Target, a DUF86 domain-containing protein from an unclassified Methylobacterium: MLSEREHSACSDIIANVEKGRRFTRGMTYETFAADERTVYAGVCCLKIIAEASRRLTAETKERHPHVPWRVVANAGNAYRQGYHRVELDMV

Starting nanobody, numbered sequentially rather than by an antibody scheme: QVQLQESGGGLVQAGGSLRLSCAASGTDFFFNVIGWYRQAPGKQREWVAGIFFGGGAVYADFVKGRFTISRDNAKNTVFLQMNSLKPEDTAVYYCNRFDLLILEQPGPWGKGTQVTVSS

This is the structural model for those sequences.
């Protein structure tokens, strides 16, 4: 049903959702925000998810209308460096 | 569970403005995005705008600069400023979280707030 390219993109999304959950397991926002390494890893996961979502076809995205795909596509850029002072250079 | 309450809807003439509010209670989390959605009679609910935890905003194409989403963290409230309203903006407006880690809205939908644009 999915092309090889789309199957690969879906696999990247799933893997990085699972990594993001694992990296943040057991954390509050405060402990997460204070742990710079974990923040960078989580943002990396979101960047991969965002890039992979852009490899999906419009047809595939229309089958999942509950997902605001523009939000997903911009997620990695929204959490750029200095999470206390987010700069909106991707909006 | 986190509860989101919408308010600020009403009846307004075409070209007018309204400001919607979304009061959030409960746990805030880095990967949750607060979004506005709308549903007109007989149509599917559609995403309007979203604001990331850090303040970044993203808009649906039909907004075309007419709406602005913002966040007041001190009041734990998200706003949607709607300007240059058109009759096709008539809908019930909802706010909800979108969880980037599960790619869905984890909480239930609220009652929404009715926006009616005449003429």
């Amino acid at each position: 049903m999915l092309s090889e390219r789309e199957h690969s993109a879906c696999s990247d999304i799933i893997a990085n959702v699972e990594k993001g959950r694992r990296f943040t397991r057991g954390m509050t926002y405060e402990t997460f925000a204070a742990d710079e390494r974990t923040v960078y890893a989580g943002v990396c996961c979101l960047k991969i998810i965002a890039e992979a979502s852009r490899r999906l076809t419009a047809e595939t995205k229309e089958r999942h209308p509950h997902v605001p795909w523009r939000v997903v596509a911009n997620a990695g850029n929204a959490y750029r460096q200095g999470y206390h002072r987010v700069e909106l250079d991707m909006v | 569970q986190v509860q989101l309450q919408e308010s600020g809807g009403g009846l307004v003439q075409a070209g007018g403005s309204l400001r919607l509010s979304c009061a959030a209670s409960g746990t805030d989390f880095f990967f949750n995005v607060i979004g506005w959605y709308r549903q007109a009679p007989g149509k599917q609910r559609e995403w309007v705008a979203g604001i990331f935890f850090g303040g970044g905003a993203v808009y649906a194409d039909f907004v075309k600069g007419r709406f602005t989403i913002s966040r007041d963290n001190a009041k734990n409230t998200v706003f949607l400023q709607m300007n240059s309203l058109k009759p096709e903006d008539t809908a019930v407006y909802y706010c909800n979280r979108f969880d980037l880690l599960i790619l869905e809205q984890p909480g239930p939908w609220g009652k929404g707030t009715q926006v009616t644009v005449s003429s």

All structures and binding outcomes here were computed, and none was measured.

## Candidate 1

Phe30Ser replaced a CDR1 ring that lay against target Tyr29, Phe32 and Tyr79, while Val58Asp replaced a CDR2 residue beside target Arg70 and Asn74. The pair was predicted to be deleterious. No reliable binding mode emerged, possibly because serine could not fill the aromatic patch.

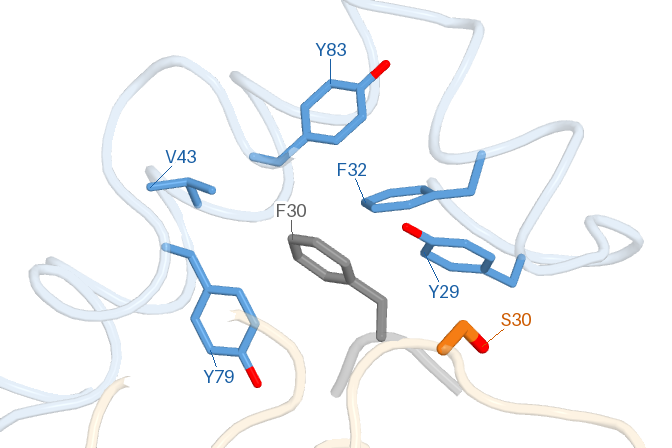
Phe30Ser overlaid on the earlier pose near target Tyr29, Phe32 and Tyr79, with the old side chain gray, the new one orange and target residues blue. Throughout, dashed lines are the polar contacts of just the one model drawn; the discussion ignores those that don't recur across predictions.

## Candidate 2

Phe31Glu changed a CDR1 residue resting on target Phe32, Gly42 and Leu46, and Val58Pro changed the neighbor of target Arg70 and Asn74. Together they were predicted to be harmful. The binder could not be placed confidently. Burying a charge on a nonpolar surface may have been costly, as may constraining the backbone with proline.

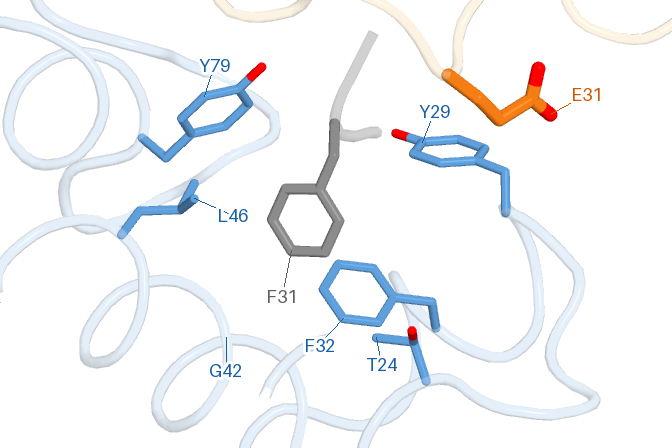
Phe31Glu overlaid on the earlier pose near target Phe32, Gly42 and Leu46.

## Candidate 3

Gly54Trp added a large ring at a CDR2 position with no steady contact, and Ile102Met altered a CDR3 residue leaning on target Arg21. The predicted effect was deleterious. The model gave no dependable pose, so the contacts offered no explanation.

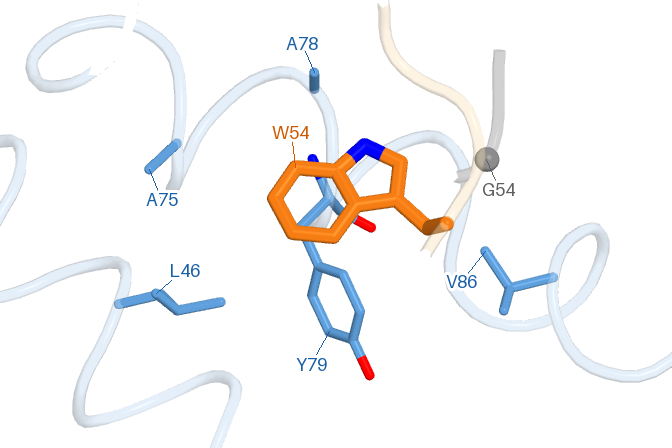
Gly54Trp with target Leu46, Ala75, Ala78 and Tyr79.

## Candidate 4

Phe53Asp, Leu100Asn and Ile102Val came together. The old residues touched, respectively, target Tyr29; target Leu46, Ala75 and Tyr79; and target Arg21. The set was predicted to be harmful, and its placement was uncertain. A polar amide at binder position 100 plausibly suited those largely nonpolar neighbors poorly.

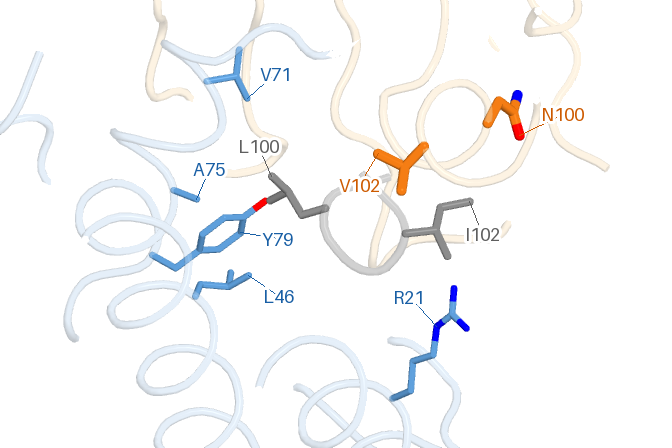
Leu100Asn and Ile102Val overlaid on the earlier pose near target Arg21, Leu46, Ala75 and Tyr79.

## Candidate 5

Phe52Leu shrank a CDR2 side chain that spanned target Val71, Asn74, Ala75, Ala78 and Tyr79. Ile102Leu reshaped the one against target Arg21. These substitutions were predicted to be beneficial, and the candidate became the best design so far.

Binder Leu52 kept only target Ala78 and Tyr79, and binder Leu102 stayed on target Arg21. Binder Leu100 reached target Val71 and binder Leu101 reached target Cys45, although binder Gln105 lost its hydrogen bond to target His66. The gain may have come from CDR3 settling differently.

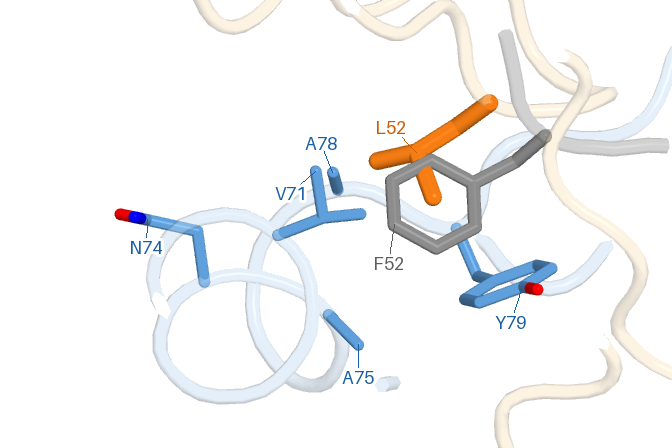
Phe52Leu with target Val71, Asn74, Ala75, Ala78 and Tyr79.

## Candidate 6

Asp28Ser, Gly54Ser and Val58Asp were made in the Leu52/Leu102 design. Binder Asp28 had grazed target Tyr29, binder Gly54 had no lasting partner, and binder Val58 lay against target Arg70 and Val71. The combination was predicted to be neutral and was not kept. The serines made only glancing contacts, while binder Asp58 retained target Arg70 but lost Val71, so small gains and losses perhaps cancelled.

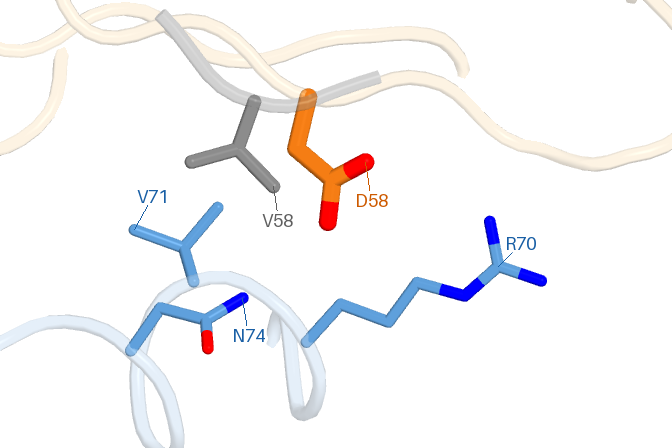
Val58Asp with target Arg70, Val71 and Asn74.

## Candidate 7

Val33Ala trimmed a CDR1 contact with target Val71, and Phe98Pro removed a CDR3 ring from target His66, Val67 and Pro68. The prediction was strongly deleterious. No trustworthy pose remained, suggesting that this stretch of the target needed the nonpolar cover of one or both original side chains.

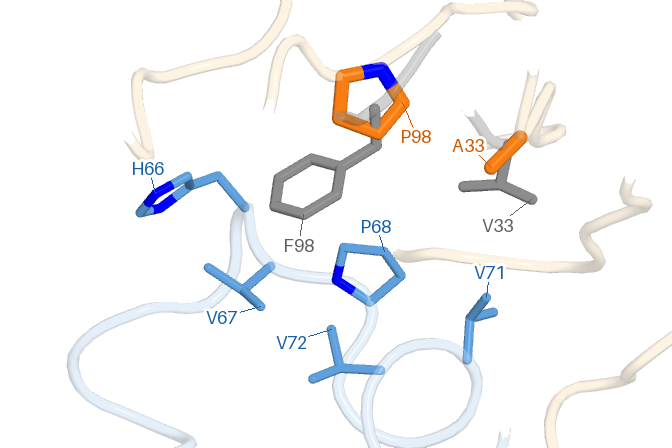
Phe98Pro and Val33Ala overlaid on the earlier pose near target His66, Val67, Pro68 and Val71.

## Candidate 8

Val33Asp put a charge where the binder met target Val71. Tyr59Leu changed a CDR2 residue whose backbone hydrogen-bonded to target Arg70. The pair was predicted to be very harmful, with no confidently modelled binding mode. Leucine can make the same backbone bond, so an aspartate against a nonpolar side chain seemed the likelier cause.

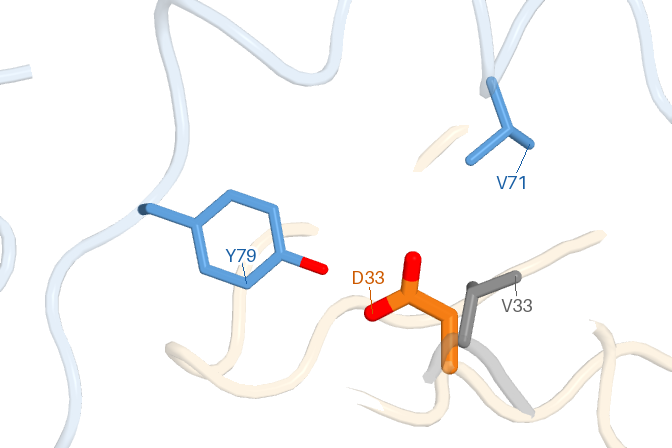
Val33Asp overlaid on the earlier pose near target Val71 and Tyr79.

## Candidate 9

Phe53Gly and Leu102Gly removed side chains touching target Tyr83 and Arg21, respectively, while Gly54Leu added one where there had been no stable contact. A strongly deleterious effect was predicted.

The binder shifted. Its Leu54 met target Phe32, but the new glycines only brushed the surface, and its Phe31 lost target Phe32, Gly42 and Val43. Displacement of that ring may have contributed to the decline.

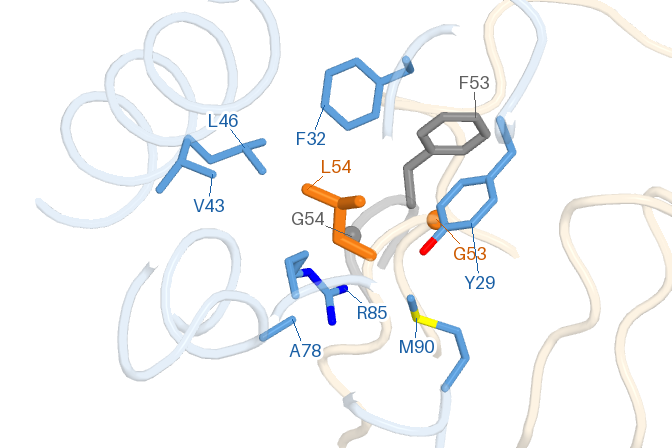
Gly54Leu and Phe53Gly, with the old binder overlaid on the new pose, near target Tyr29, Phe32 and Val43.

## Candidate 10

Phe53Leu and Phe98Leu exchanged two rings for aliphatic side chains. The first had touched target Tyr83, and the second target His66, Val67 and Pro68. Though conservative, the substitutions were predicted to be very harmful. The model found no convincing pose. Leucine may lack the broad, flat face that suited binder position 98.

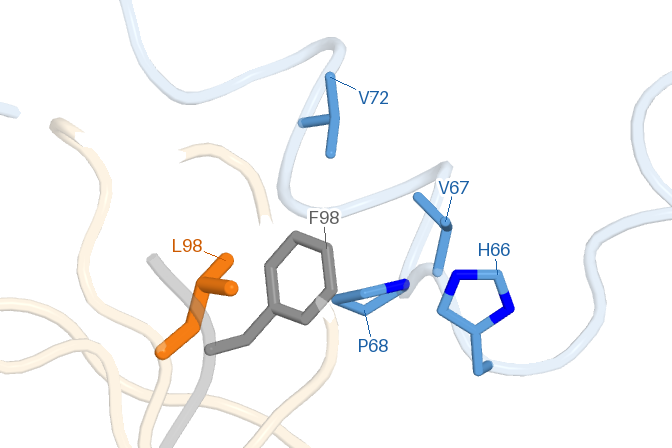
Phe98Leu overlaid on the earlier pose near target His66, Val67 and Pro68.

## Candidate 11

Gly54Ser changed a position without a regular partner, and Leu103Met changed a CDR3 residue seated among target Val17, Ile49 and Val72. The pair was predicted to be helpful and was carried forward in the best design so far.

Binder Met103 kept those neighbors and also reached target Trp69, while binder Ser54 made no steady contact. Framework Tyr37 of the binder gained a hydrogen bond to the backbone of target His66. The longer, flexible methionine probably fitted the hydrophobic pocket better, though it was not tested alone.

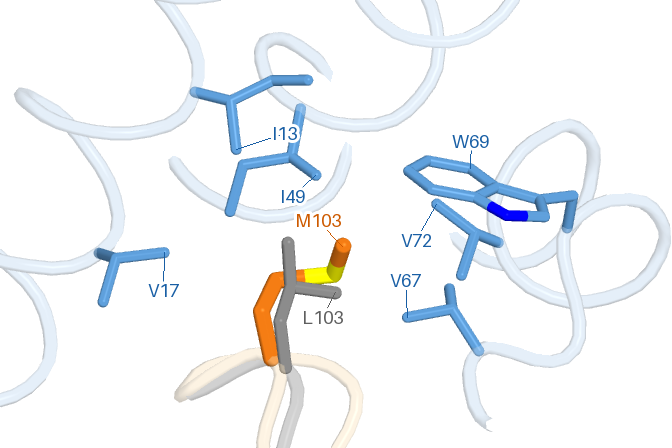
Leu103Met with target Val17, Ile49, Trp69 and Val72.

## Candidate 12

Ala57Thr and Val58Asp altered adjacent CDR2 residues. The alanine had no consistent contact, and the valine rested on target Arg70 and Val71. The result was predicted to be strongly deleterious.

Binder Asp58 formed a salt bridge with target Arg70, and binder Thr57 grazed target Asn74. However, the pose moved, costing binder Phe31 its contacts with target Val43 and Tyr79 and binder Tyr37 its hydrogen bond. The new charge pair apparently could not offset these losses.

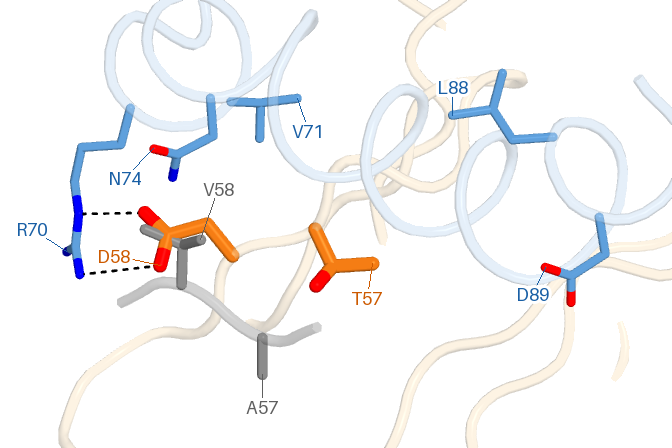
Val58Asp and Ala57Thr with target Arg70, Val71 and Asn74.

## Candidate 13

Asn32Asp and Phe53Asn changed binder residues that had no steady target contact in the best design so far. They were predicted to be harmless, but brought no gain and were dropped. Neither new residue engaged the target, which probably explained the tolerance. Binder Gln105 replaced Tyr37 in hydrogen-bonding to the backbone of target His66.

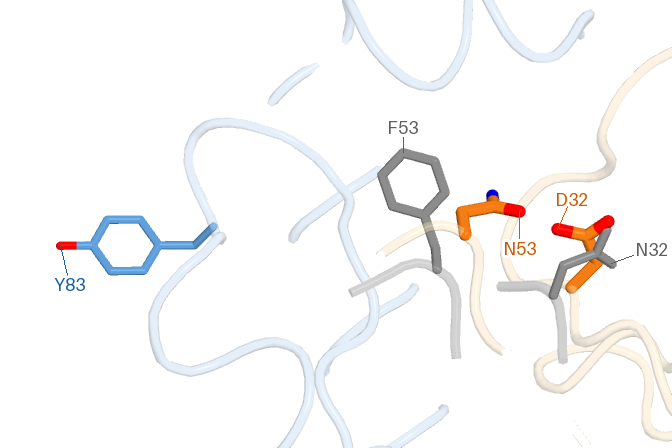
Phe53Asn and Asn32Asp with target Tyr83.

## Candidate 14

Thr27Tyr, Phe29Arg and Leu52Trp were combined. Binder Thr27 had lain against target Tyr29, binder Phe29 had brushed target Met27, Thr28 and Tyr29, and binder Leu52 had lightly touched target Val71 and Ala78. The predicted effect was neutral, and none was retained.

Binder Arg29 took over from position 27 against target Tyr29, and binder Trp52 reached target Val71, Ala75 and Met90. Binder Tyr37 lost target His66 as other framework contacts formed nearby, suggesting an even trade.

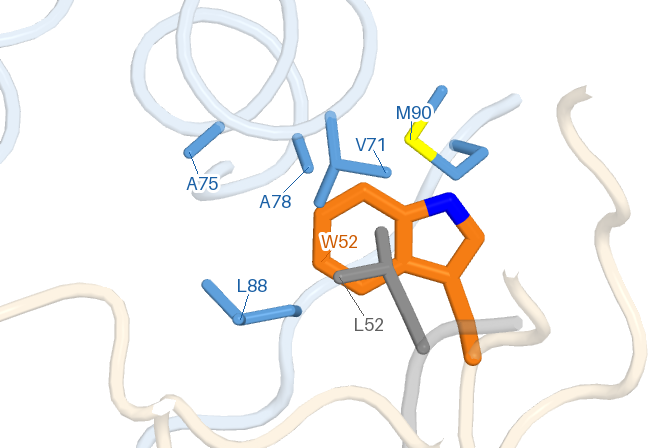
Leu52Trp with target Val71, Ala75, Ala78 and Met90.

## Candidate 15

Asn32Asp and Gly56Arg changed binder positions with no persistent contact, while Val58Asp replaced the valine against target Arg70 and Val71. The three were predicted to be beneficial and joined the best design so far.

Binder Asp58 kept both neighbors and hydrogen-bonded to target Asn74, binder Arg56 lay against target Ala78, and binder Asp32 skimmed target Tyr79. Adding contacts while preserving the existing ones may have been the advantage. Given its earlier mixed results, Val58Asp could not be credited alone.

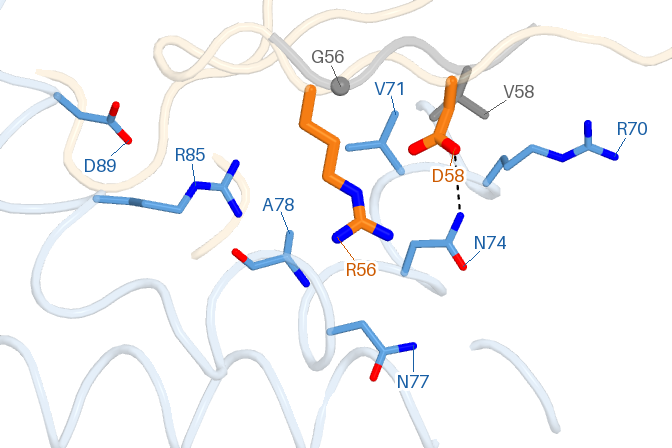
Val58Asp and Gly56Arg with target Arg70, Val71, Asn74 and Ala78.

## Candidate 16

Val33Ile, Leu52Val and Phe98Leu changed the binder's contacts with, respectively, target Val71, target Tyr79, and target Val67 and Pro68. All stayed hydrophobic, and the set was predicted to be very harmful.

Binder Leu98 kept its partners, but binder Ile33 and Val52 made only faint contact. The pose shifted, and binder Phe31 left target Phe32, Val43 and Tyr79. Shape seemed to matter here as well as hydrophobicity.

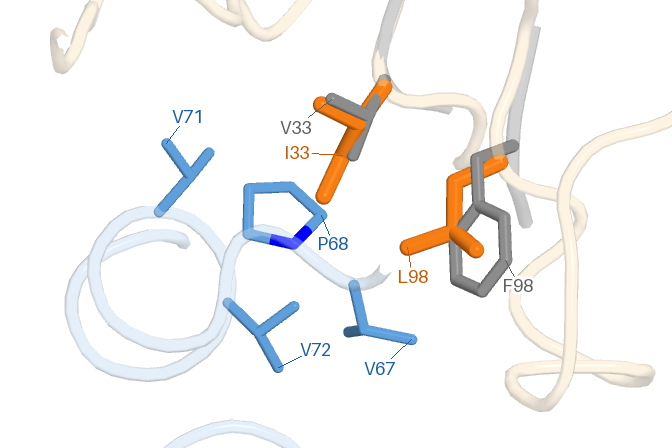
Phe98Leu and Val33Ile, with the old binder overlaid on the new pose, near target Val67, Pro68, Val71 and Val72.

## Candidate 17

Phe30His altered the ring against target Thr24, Tyr29 and Phe32, and Leu52Gly removed the side chain on target Tyr79. Leu101Arg replaced a CDR3 residue covering target Gly20, Gly42 and Leu46. Collectively they were predicted to be deleterious.

In a shifted pose, binder His30 kept only target Tyr29, binder Gly52 had no steady partner, and binder Arg101 lay against target Thr24 instead. Binder Phe31 also lost target Gly42, Val43 and Leu46. Giving up this nonpolar coverage was the likely cost.

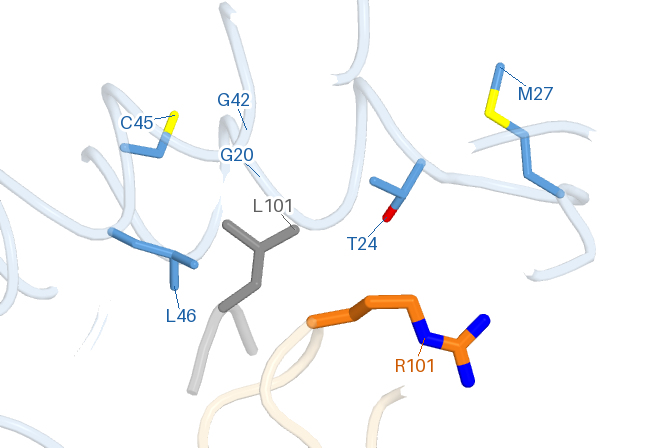
Leu101Arg with target Gly20, Thr24, Gly42 and Leu46.

## Candidate 18

Arg97Val changed a CDR3 residue with no regular target contact, and Met103Asp changed the one nestled among target Val17, Ile49, Trp69 and Val72. The pair was predicted to be strongly deleterious. No credible pose was obtained, probably because a short, charged side chain could neither fill that pocket nor shed its water cheaply.

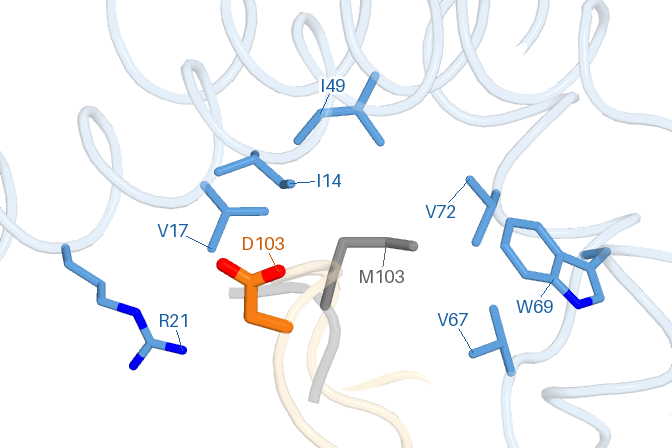
Met103Asp overlaid on the earlier pose near target Val17, Ile49, Trp69 and Val72.

## Candidate 19

Asp28Asn neutralized a residue that grazed target Tyr29, and Leu52Trp enlarged the one against target Tyr79. This pair was predicted to be very harmful.

Binder Asn28 sat more firmly on target Tyr29, and binder Trp52 touched target Val71, Ala78 and Tyr79, while binder Tyr37 lost its hydrogen bond to target His66. These contacts did not explain so large a decline, since candidate 14 had tolerated both the tryptophan and the loss of that bond.

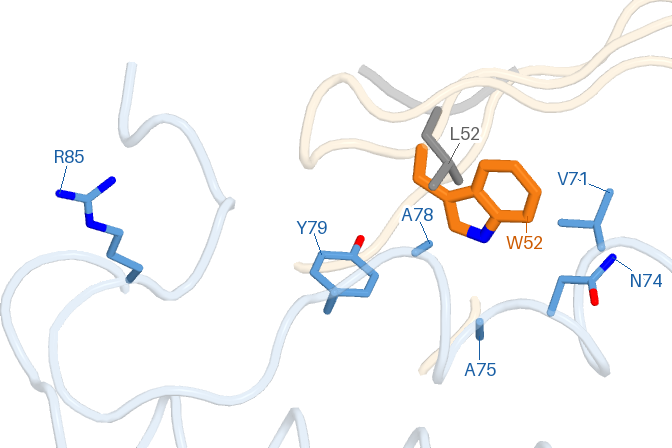
Leu52Trp with target Val71, Ala78 and Tyr79.

## What the predictions favor

Candidate 15 was the best overall, carrying Asn32Asp, Phe52Leu, Gly54Ser, Gly56Arg, Val58Asp, Ile102Leu and Leu103Met. Its predicted binding was far better than that of the start, with moderate confidence in the modelled interface.

Final sequence: QVQLQESGGGLVQAGGSLRLSCAASGTDFFFDVIGWYRQAPGKQREWVAGILFSGRADYADFVKGRFTISRDNAKNTVFLQMNSLKPEDTAVYYCNRFDLLLMEQPGPWGKGTQVTVSS

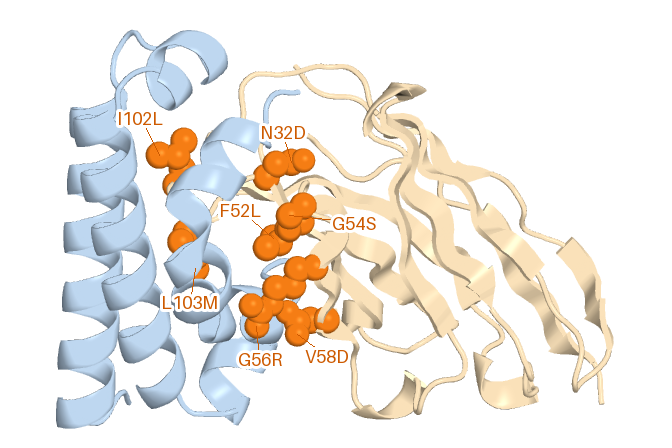
The final complex, with the target pale blue, the binder pale orange and side chains that differ from the start as orange spheres.

Substitutions always came in groups, so preferences at single positions remained inferences. The predictions favored a mostly nonpolar interface. Binder Phe30 and Phe31 supplied rings for the patch around target Tyr29, Phe32, Leu46 and Tyr79. Binder Val33 suited target Val71, and binder Phe98 suited target Val67 and Pro68; every candidate changing either fared far worse. In CDR3, leucines at 100, 101 and 102 covered target Val71, Leu46 and Arg21, respectively, and flexible Met103 reached the pocket at target Trp69. Leucine sufficed at binder position 52.

Polar contacts complemented this core. Binder Asp61 and Glu104 paired with target Arg70 and Arg21, while binder Tyr37 and the backbone of binder Tyr59 hydrogen-bonded to target His66 and Arg70. Binder Asp58 reached target Asn74, but featured in an improvement only alongside binder Asp32 and Arg56.

The predictions argued against charges at binder positions 31, 33, 101 and 103, against replacing the rings at 30 and 98, and against new contacts gained at the cost of unseating binder Phe31.